Q: Which surface of the cell division protein DedD does this minibinder cover?

A: It covers a largely hydrophobic helix face, the extended stretch before it, and nearby loops bearing charged residues.

Q: Here is the target: MQFAAQKHPSIDFPKVPKPQAKQLVLPASVTVDAAQALRNLGAAFKNLTGKKGSKWDKRFIALASHVAQWSKDPSTKVGAVIVDSNKRIVSIGFNGYPQNIPDDDLDDRDKKYAKVLHAEMNAMLFAQRNLEGCTIYVWPMPPCSQCASAIIQSGIDSVRTVKATKDMYERWGDKIELTEDMFEDACVDLEYL

And the 63-residue starting binder: MKSMTAILKILVKGKEIELKARFDEINEDDPQDSPVTVESGDEKRVMTYGELRQLIKELIKLQ

This is the structural model for those sequences.
């Protein structure tokens, strides 16, 4: 083929290496900065493993769902659990008013929204330590963008949550996408369990 | 599982560093503990996926 037709310079197209029997090599490594390298590694690892939560992820998301039930919020109960790299629980939180603030007006939406702390914010504040390298589990929905900002700034590098319900996604899908974009930009590893 | 190799070419303070990260198996109980063989130049080390992520995060701080 090519040797018999040497009189033509080939058009130089990118070629994908033929896969080896025991090895798959990801193609086309372009020099990038360290943040982009981390994103690329994360994407490659996710393709290799699929969407597979660990046994620890299942345990801690279940704990977050239990913690959510301690909330007095009449509409949405949210729980958060922060865990270190050794799987030790650092803190927990649920949505509610700050300590010592009377909460007998939770049915008044304007007052509630003015006073309530999100579960993620309570968990981060109660930790009272450096959170770099920690994982936060949030149930039953991903963090809002303000909590996402705080999570990023705290040094937490992994977030585990569950997909918002269809009704919630229809109402807040753009805001959820903002949170997803922020975590992608900041190299925070968001996983839906 | 088939082996996978990721080639990472990283620019750090104007210098290119190349890391080859090979995964031969995945830790099903905790994927962060999956062993990875990392090659850089003539050096070869085995670490966990979580440790490799942390190594690259340290490179972010150096930029």
């Amino acid at each position: 083929m090519q040797f018999a037709a040497q009189k033509h310079p080939s058009i130089d197209f990118p070629k994908v290496p033929k896969p080896q029997a025991k090895q798959l090599v990801l193609p086309a490594s372009v020099t990038v900065d360290a943040a982009q390298a981390l994103r690329n590694l994360g994407a490659a690892f996710k393709n290799l493993t699929g969407k597979k939560g660990s046994k620890w992820d299942k345990r801690f998301i279940a704990l977050a769902s239990h913690v959510a039930q301690w909330s007095k919020d009449p509409s949405t109960k949210v729980g958060a659990v922060i865990v270190d790299s050794n799987k030790r629980i650092v803190s927990i939180g649920f949505n509610g008013y700050p300590q010592n603030i009377p909460d007998d007006d939770l049915d008044d939406r304007d007052k509630k929204y003015a006073k309530v702390l999100h579960a993620e914010m309570n968990a981060m504040l109660f930790a009272q330590r450096n959170l770099e390298g920690c994982t936060i589990y949030v149930w039953p929905m991903p963090p809002c963008s303000q909590c996402a900002s705080a999570i990023i700034q705290s040094g937490i590098d992994s977030v585990r949550t569950v997909k918002a319900t269809k009704d919630m996604y229809e109402r807040w899908g753009d805001k959820i996408e903002l949170t997803e974009d922020m975590f992608e930009d900041a190299c925070v590893d968001l996983e839906y369990l | 599982m088939k082996s996978m190799t990721a080639i990472l070419k990283i620019l750090v303070k104007g210098k290119e560093i190349e890391l080859k990260a090979r995964f031969d198996e995945i830790n099903e109980d905790d994927p962060q503990d999956s062993p990875v063989t990392v090659e850089s130049g003539d050096e070869k080390r085995v670490m966990t996926y979580g440790e490799l992520r942390q190594l690259i995060k340290e490179l972010i701080k150096l930029q």

How are changes judged?

A: Structures and outcomes are computed rather than measured, reflecting how a structure prediction model rates each design's interface.

Q: What about K9N? This first-strand lysine rests against target T31 and pairs backbones with V32.

A: No difference is expected. Asparagine keeps both contacts and hydrogen-bonds to target S29's backbone, so the lysine side chain seems dispensable. The start remains the working design.

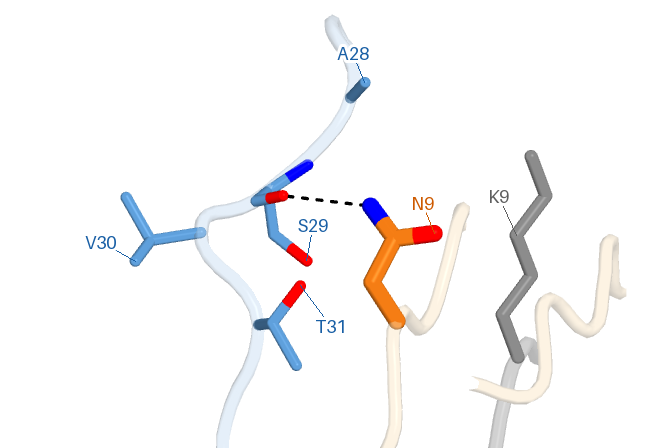
K9N beside target S29 and T31, with the old side chain gray, the new one orange and target residues blue. Throughout, dashed lines are the polar contacts of just the one model drawn; the discussion ignores those that don't recur across predictions.

Q: And M1G, where methionine touches target L48?

A: It looks neutral. Glycine makes no lasting contact, but the binder shifts and its K2 reaches target L48, perhaps compensating.

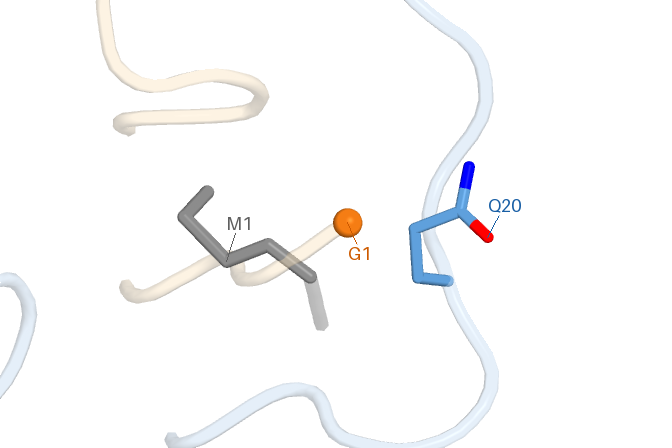
M1G near target Q20, with the old binder laid onto the new pose.

Q: What does S34I do? This loop serine lies against target F45.

A: It is expected to hurt. Isoleucine still meets F45, but despite gains elsewhere, binder F23 loses target L48 and binder P31 loses target S54. The branched bulk may disturb neighboring packing.

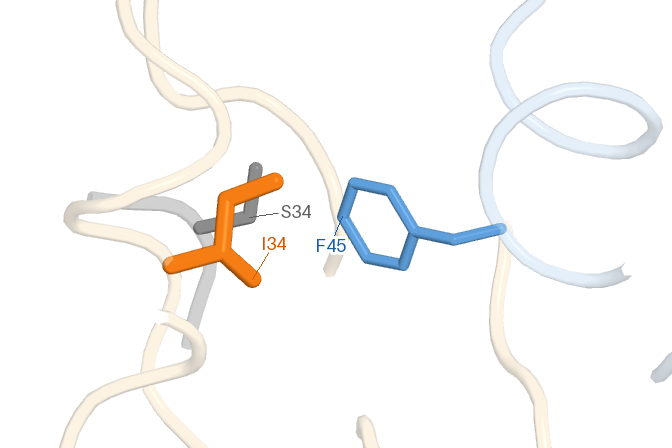
S34I beside target F45.

Q: How about E16M/K57N/Q63K? E16 hydrogen-bonds to target T31, K57 meets target L38 and salt-bridges D157, and terminal Q63 grazes target D33 and A34.

A: Together they are expected to hurt. The binder shifts, its M16 only brushes T31, N57 keeps just L38, and K63 has no stable partner. The lost polar bonds are plausible causes, though no change is isolated.

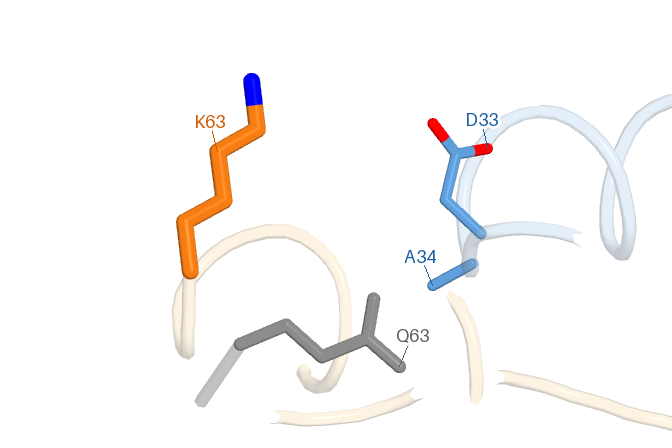
Q63K near target D33 and A34.

Q: And L11I/E16L/L52I? L11 pairs backbones with target V32, E16 holds target T31, and helical L52 contacts target L41.

A: This is expected to hurt badly. The binder cannot be placed reliably, so no new contacts explain why.

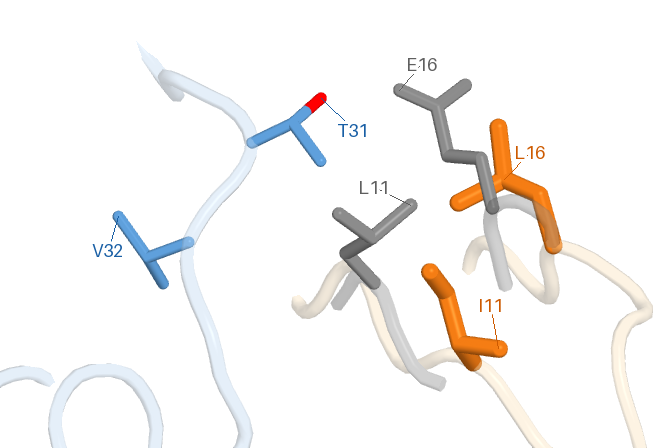
L11I/E16L laid onto the earlier design's pose, beside target T31 and V32.

Q: What of I10S/E16H/D30N? I10 sits against target A34 and A37, E16 bonds to target T31, and D30 salt-bridges target K87.

A: These too are expected to hurt greatly, and the binder's placement is uncertain. Losing a hydrophobic side chain and two acids could weaken several attachments at once.

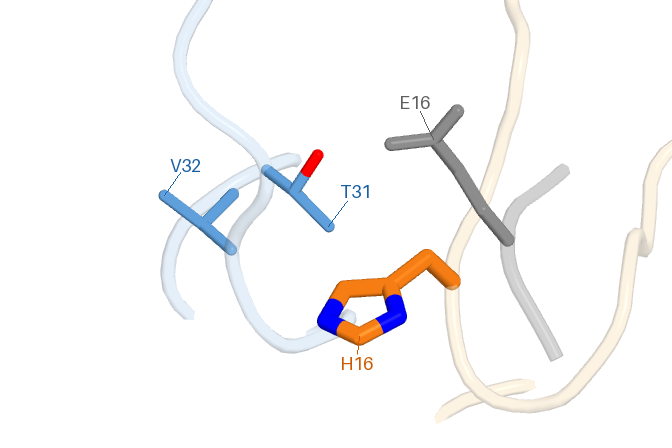
E16H laid onto the earlier design's pose, beside target T31 and V32.

Q: What if M1E replaces the methionine on target L48?

A: Predicted binding stays about level. Glutamate finds no steady partner, and binder S3 loses its backbone bond to target L24. As with glycine, the first side chain appears to matter little.

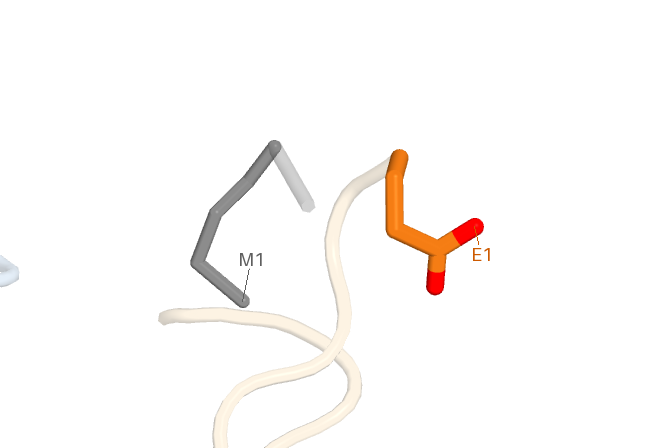
M1E, with the old binder laid onto the new pose.

Q: And E28Q, in a loop that salt-bridges target K52?

A: It is expected neither to help nor to hurt. Glutamine skims target K51 and S54. The binder shifts, losing backbone bonds near its N-terminus while its R53 engages target D157 and C187, possibly an even trade.

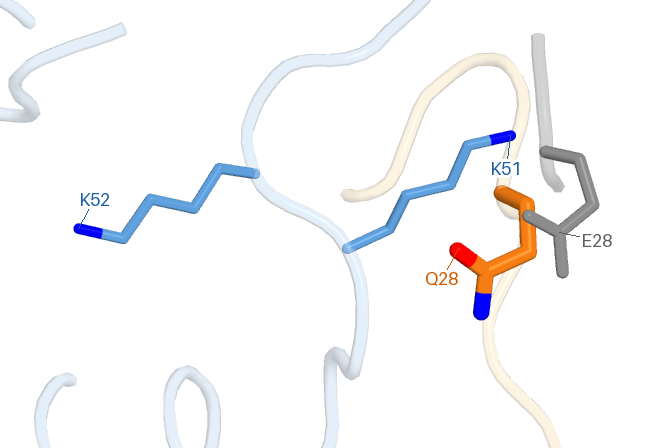
E28Q near target K51 and K52.

Q: What about I56L? This helix residue contacts target A34 and L38.

A: It is expected to help, and joins the working design. Leucine keeps only L38, while binder R53 gains a salt bridge to target D157 and a hydrogen bond to C187's backbone. Leucine suits helices and may seat this one better. The R53 bonds alone are an incomplete explanation, since they also appear with the neutral E28Q.

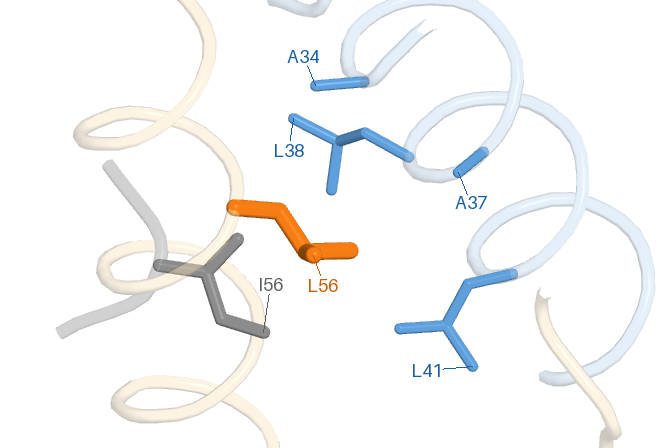
I56L among target A34, A37, L38 and L41.

Q: How does I10V/E18Y/K57L fare? I10 now touches target D33, A34 and A37, E18 has no regular partner, and K57 meets target L38 and D157.

A: The trio is expected to hurt severely. Valine loses D33, tyrosine adds no stable contact, and leucine retains L38 without the D157 salt bridge. Reduced packing and lost charge pairing may both contribute.

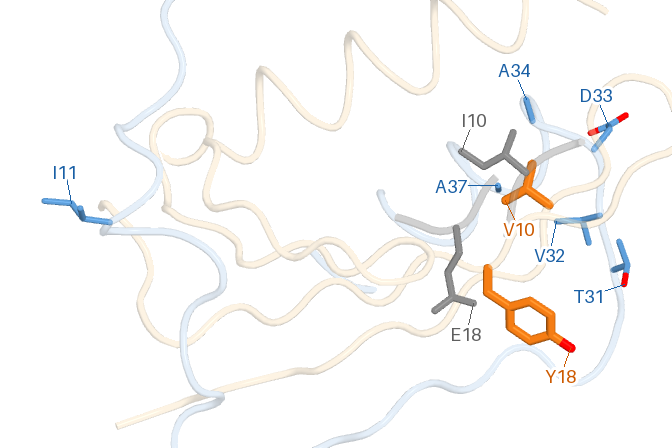
I10V/E18Y with target I11, D33, A34 and A37.

Q: And I7T, where the first strand leans on target A28?

A: Little change is expected. Threonine just grazes target L24, and the binder shifts, losing backbone bonds to target L24 and L26. That end of the strand seems to contribute little.

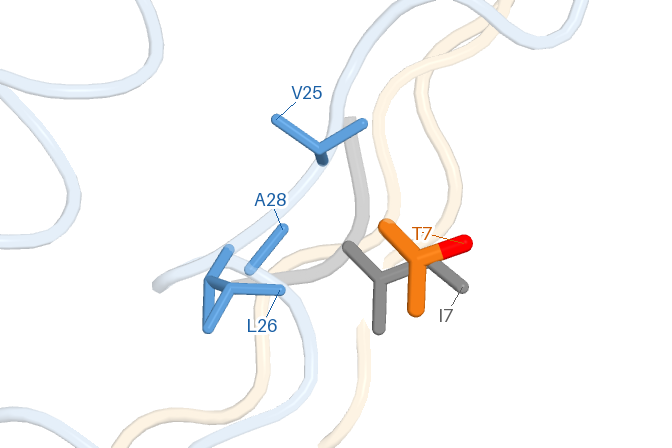
I7T near target V25, L26 and A28.

Q: What about E16D/E18R/K61A? E16 bonds to target T31, E18 is free of the target, and K61 salt-bridges target E132.

A: Expect this combination to hurt. In a shifted pose, aspartate hardly reaches T31, arginine brushes target P9 and S10, and alanine loses E132. Binder R53 also loses its bridge to target D157. The shortened side chains may be responsible, but their effects cannot be separated.

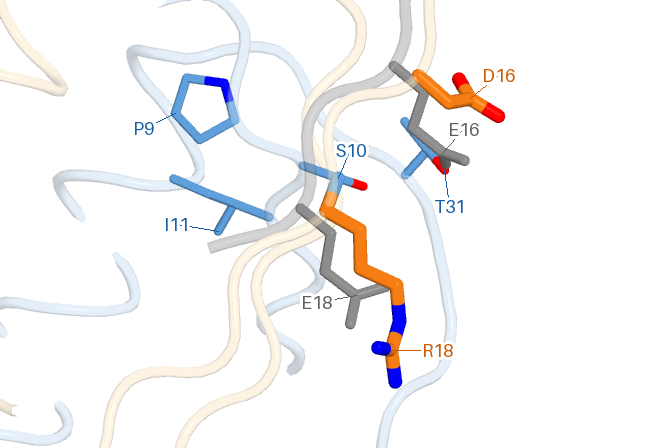
E16D/E18R with target P9, S10, I11 and T31.

Q: And R53W? This helix arginine touches target L38 and bonds to D157 and C187.

A: Tryptophan is expected to hurt. It lies against target L38 and D189 but forfeits both bonds. This acidic patch probably prefers a positive side chain to aromatic bulk.

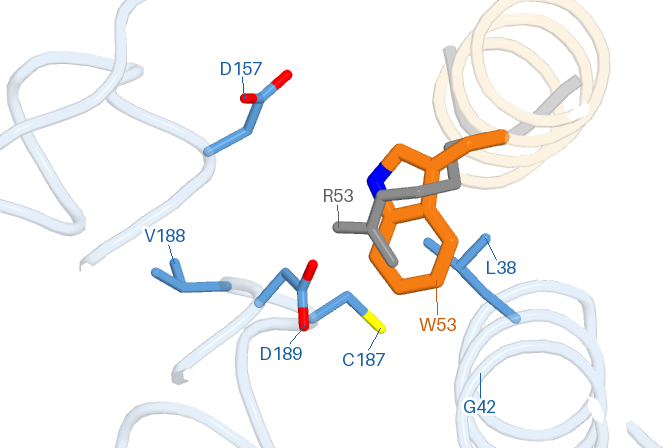
R53W among target L38, D157, C187 and D189.

Q: What does E28Q do in this working design, where E28 pairs with target K51?

A: Again the prediction is essentially unchanged. Glutamine lightly touches target S54, and binder D30 settles against target K87. The E28 salt bridge appears optional in both settings.

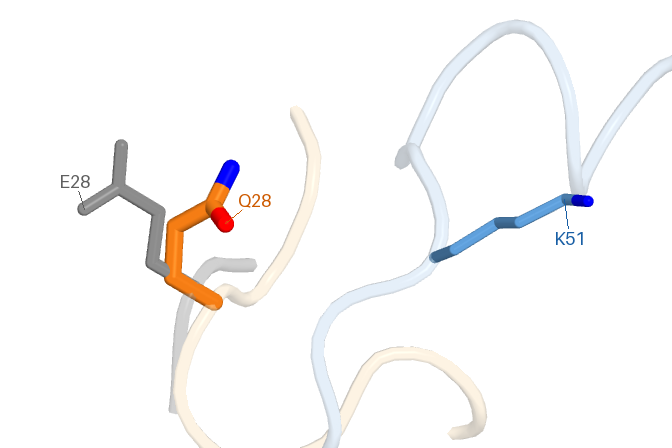
E28Q near target K51.

Q: How about M4L/D30E/G50Y? M4 contacts target L26, A44 and L48, D30 bridges to target K87, and helical G50 has no consistent contact.

A: This set is expected to help, and all three enter the working design. Leucine keeps A44 and L48. Glutamate retains K87 and hydrogen-bonds to target S54, though it approaches the like-charged D57. Tyrosine reaches target S85 and G133, bonding to the latter's backbone. Binder Q32 and Q54 also gain bonds to target S158 and D157, respectively. The broader interface probably explains the gain, but no single change can take credit.

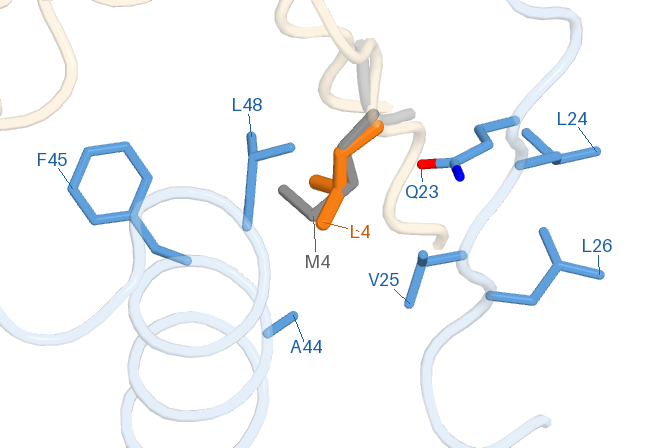
M4L with target L26, A44, F45 and L48.

Q: And K2R, where lysine rests on target L48?

A: No real effect is expected, so lysine stays. Arginine touches target K22 and bonds to the backbones of N47 and L48, but contacts from a presumably flexible end may count for little.

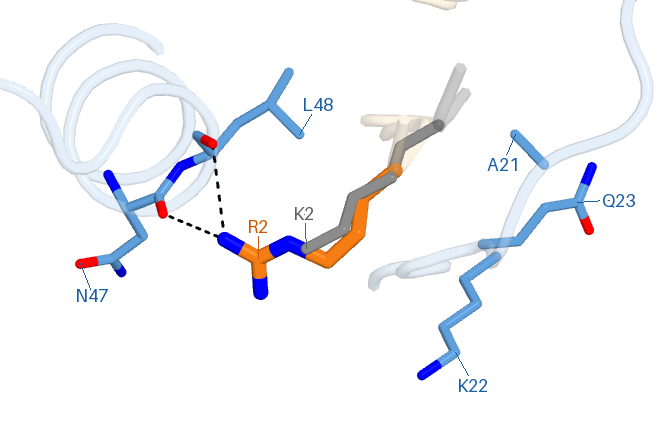
K2R near target K22, N47 and L48.

Q: Which design is best overall?

A: The one carrying M4L/D30E/G50Y/I56L. Its interface is confidently modelled, and it is predicted to bind far better than the start: MKSLTAILKILVKGKEIELKARFDEINEDEPQDSPVTVESGDEKRVMTYYELRQLLKELIKLQ

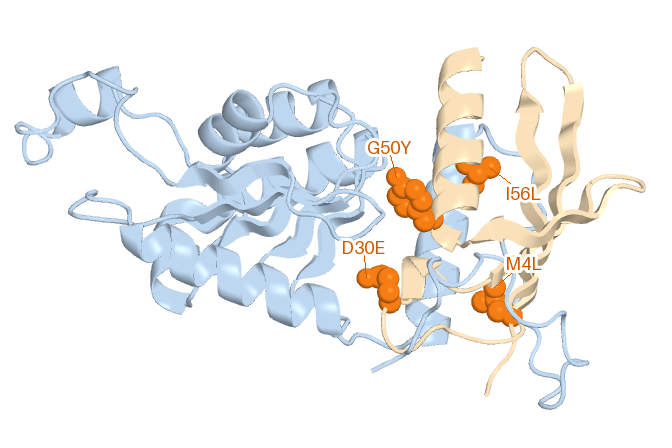
The final complex, with the target pale blue, the binder pale orange and M4L/D30E/G50Y/I56L as orange spheres.

Q: What does this target want from a binder?

A: The predictions favor hydrophobic cover for the target helix from A34 to L48, supplied by binder L4, I10, F23, I26, Y49, L52, L56 and I60, with leucine preferred over isoleucine at 56. Binder K9 and L11 pair backbones with target V32, while E16 reaches target T31.

Around that core, they favor complementary charges: binder R53 and K57 at target D157, binder K61 at target E132, and an acid at binder position 30 facing target K87. Binder Y50 extends the interface, though its benefit is seen only in combination.

They disfavor isoleucine at binder position 34 and tryptophan at 53. Every design replacing binder I10, E16, K57 or K61 also fares worse, always alongside other changes, so these are prudent to keep. Binder positions 1, 2, 7, 9 and 28 tolerate the substitutions tried.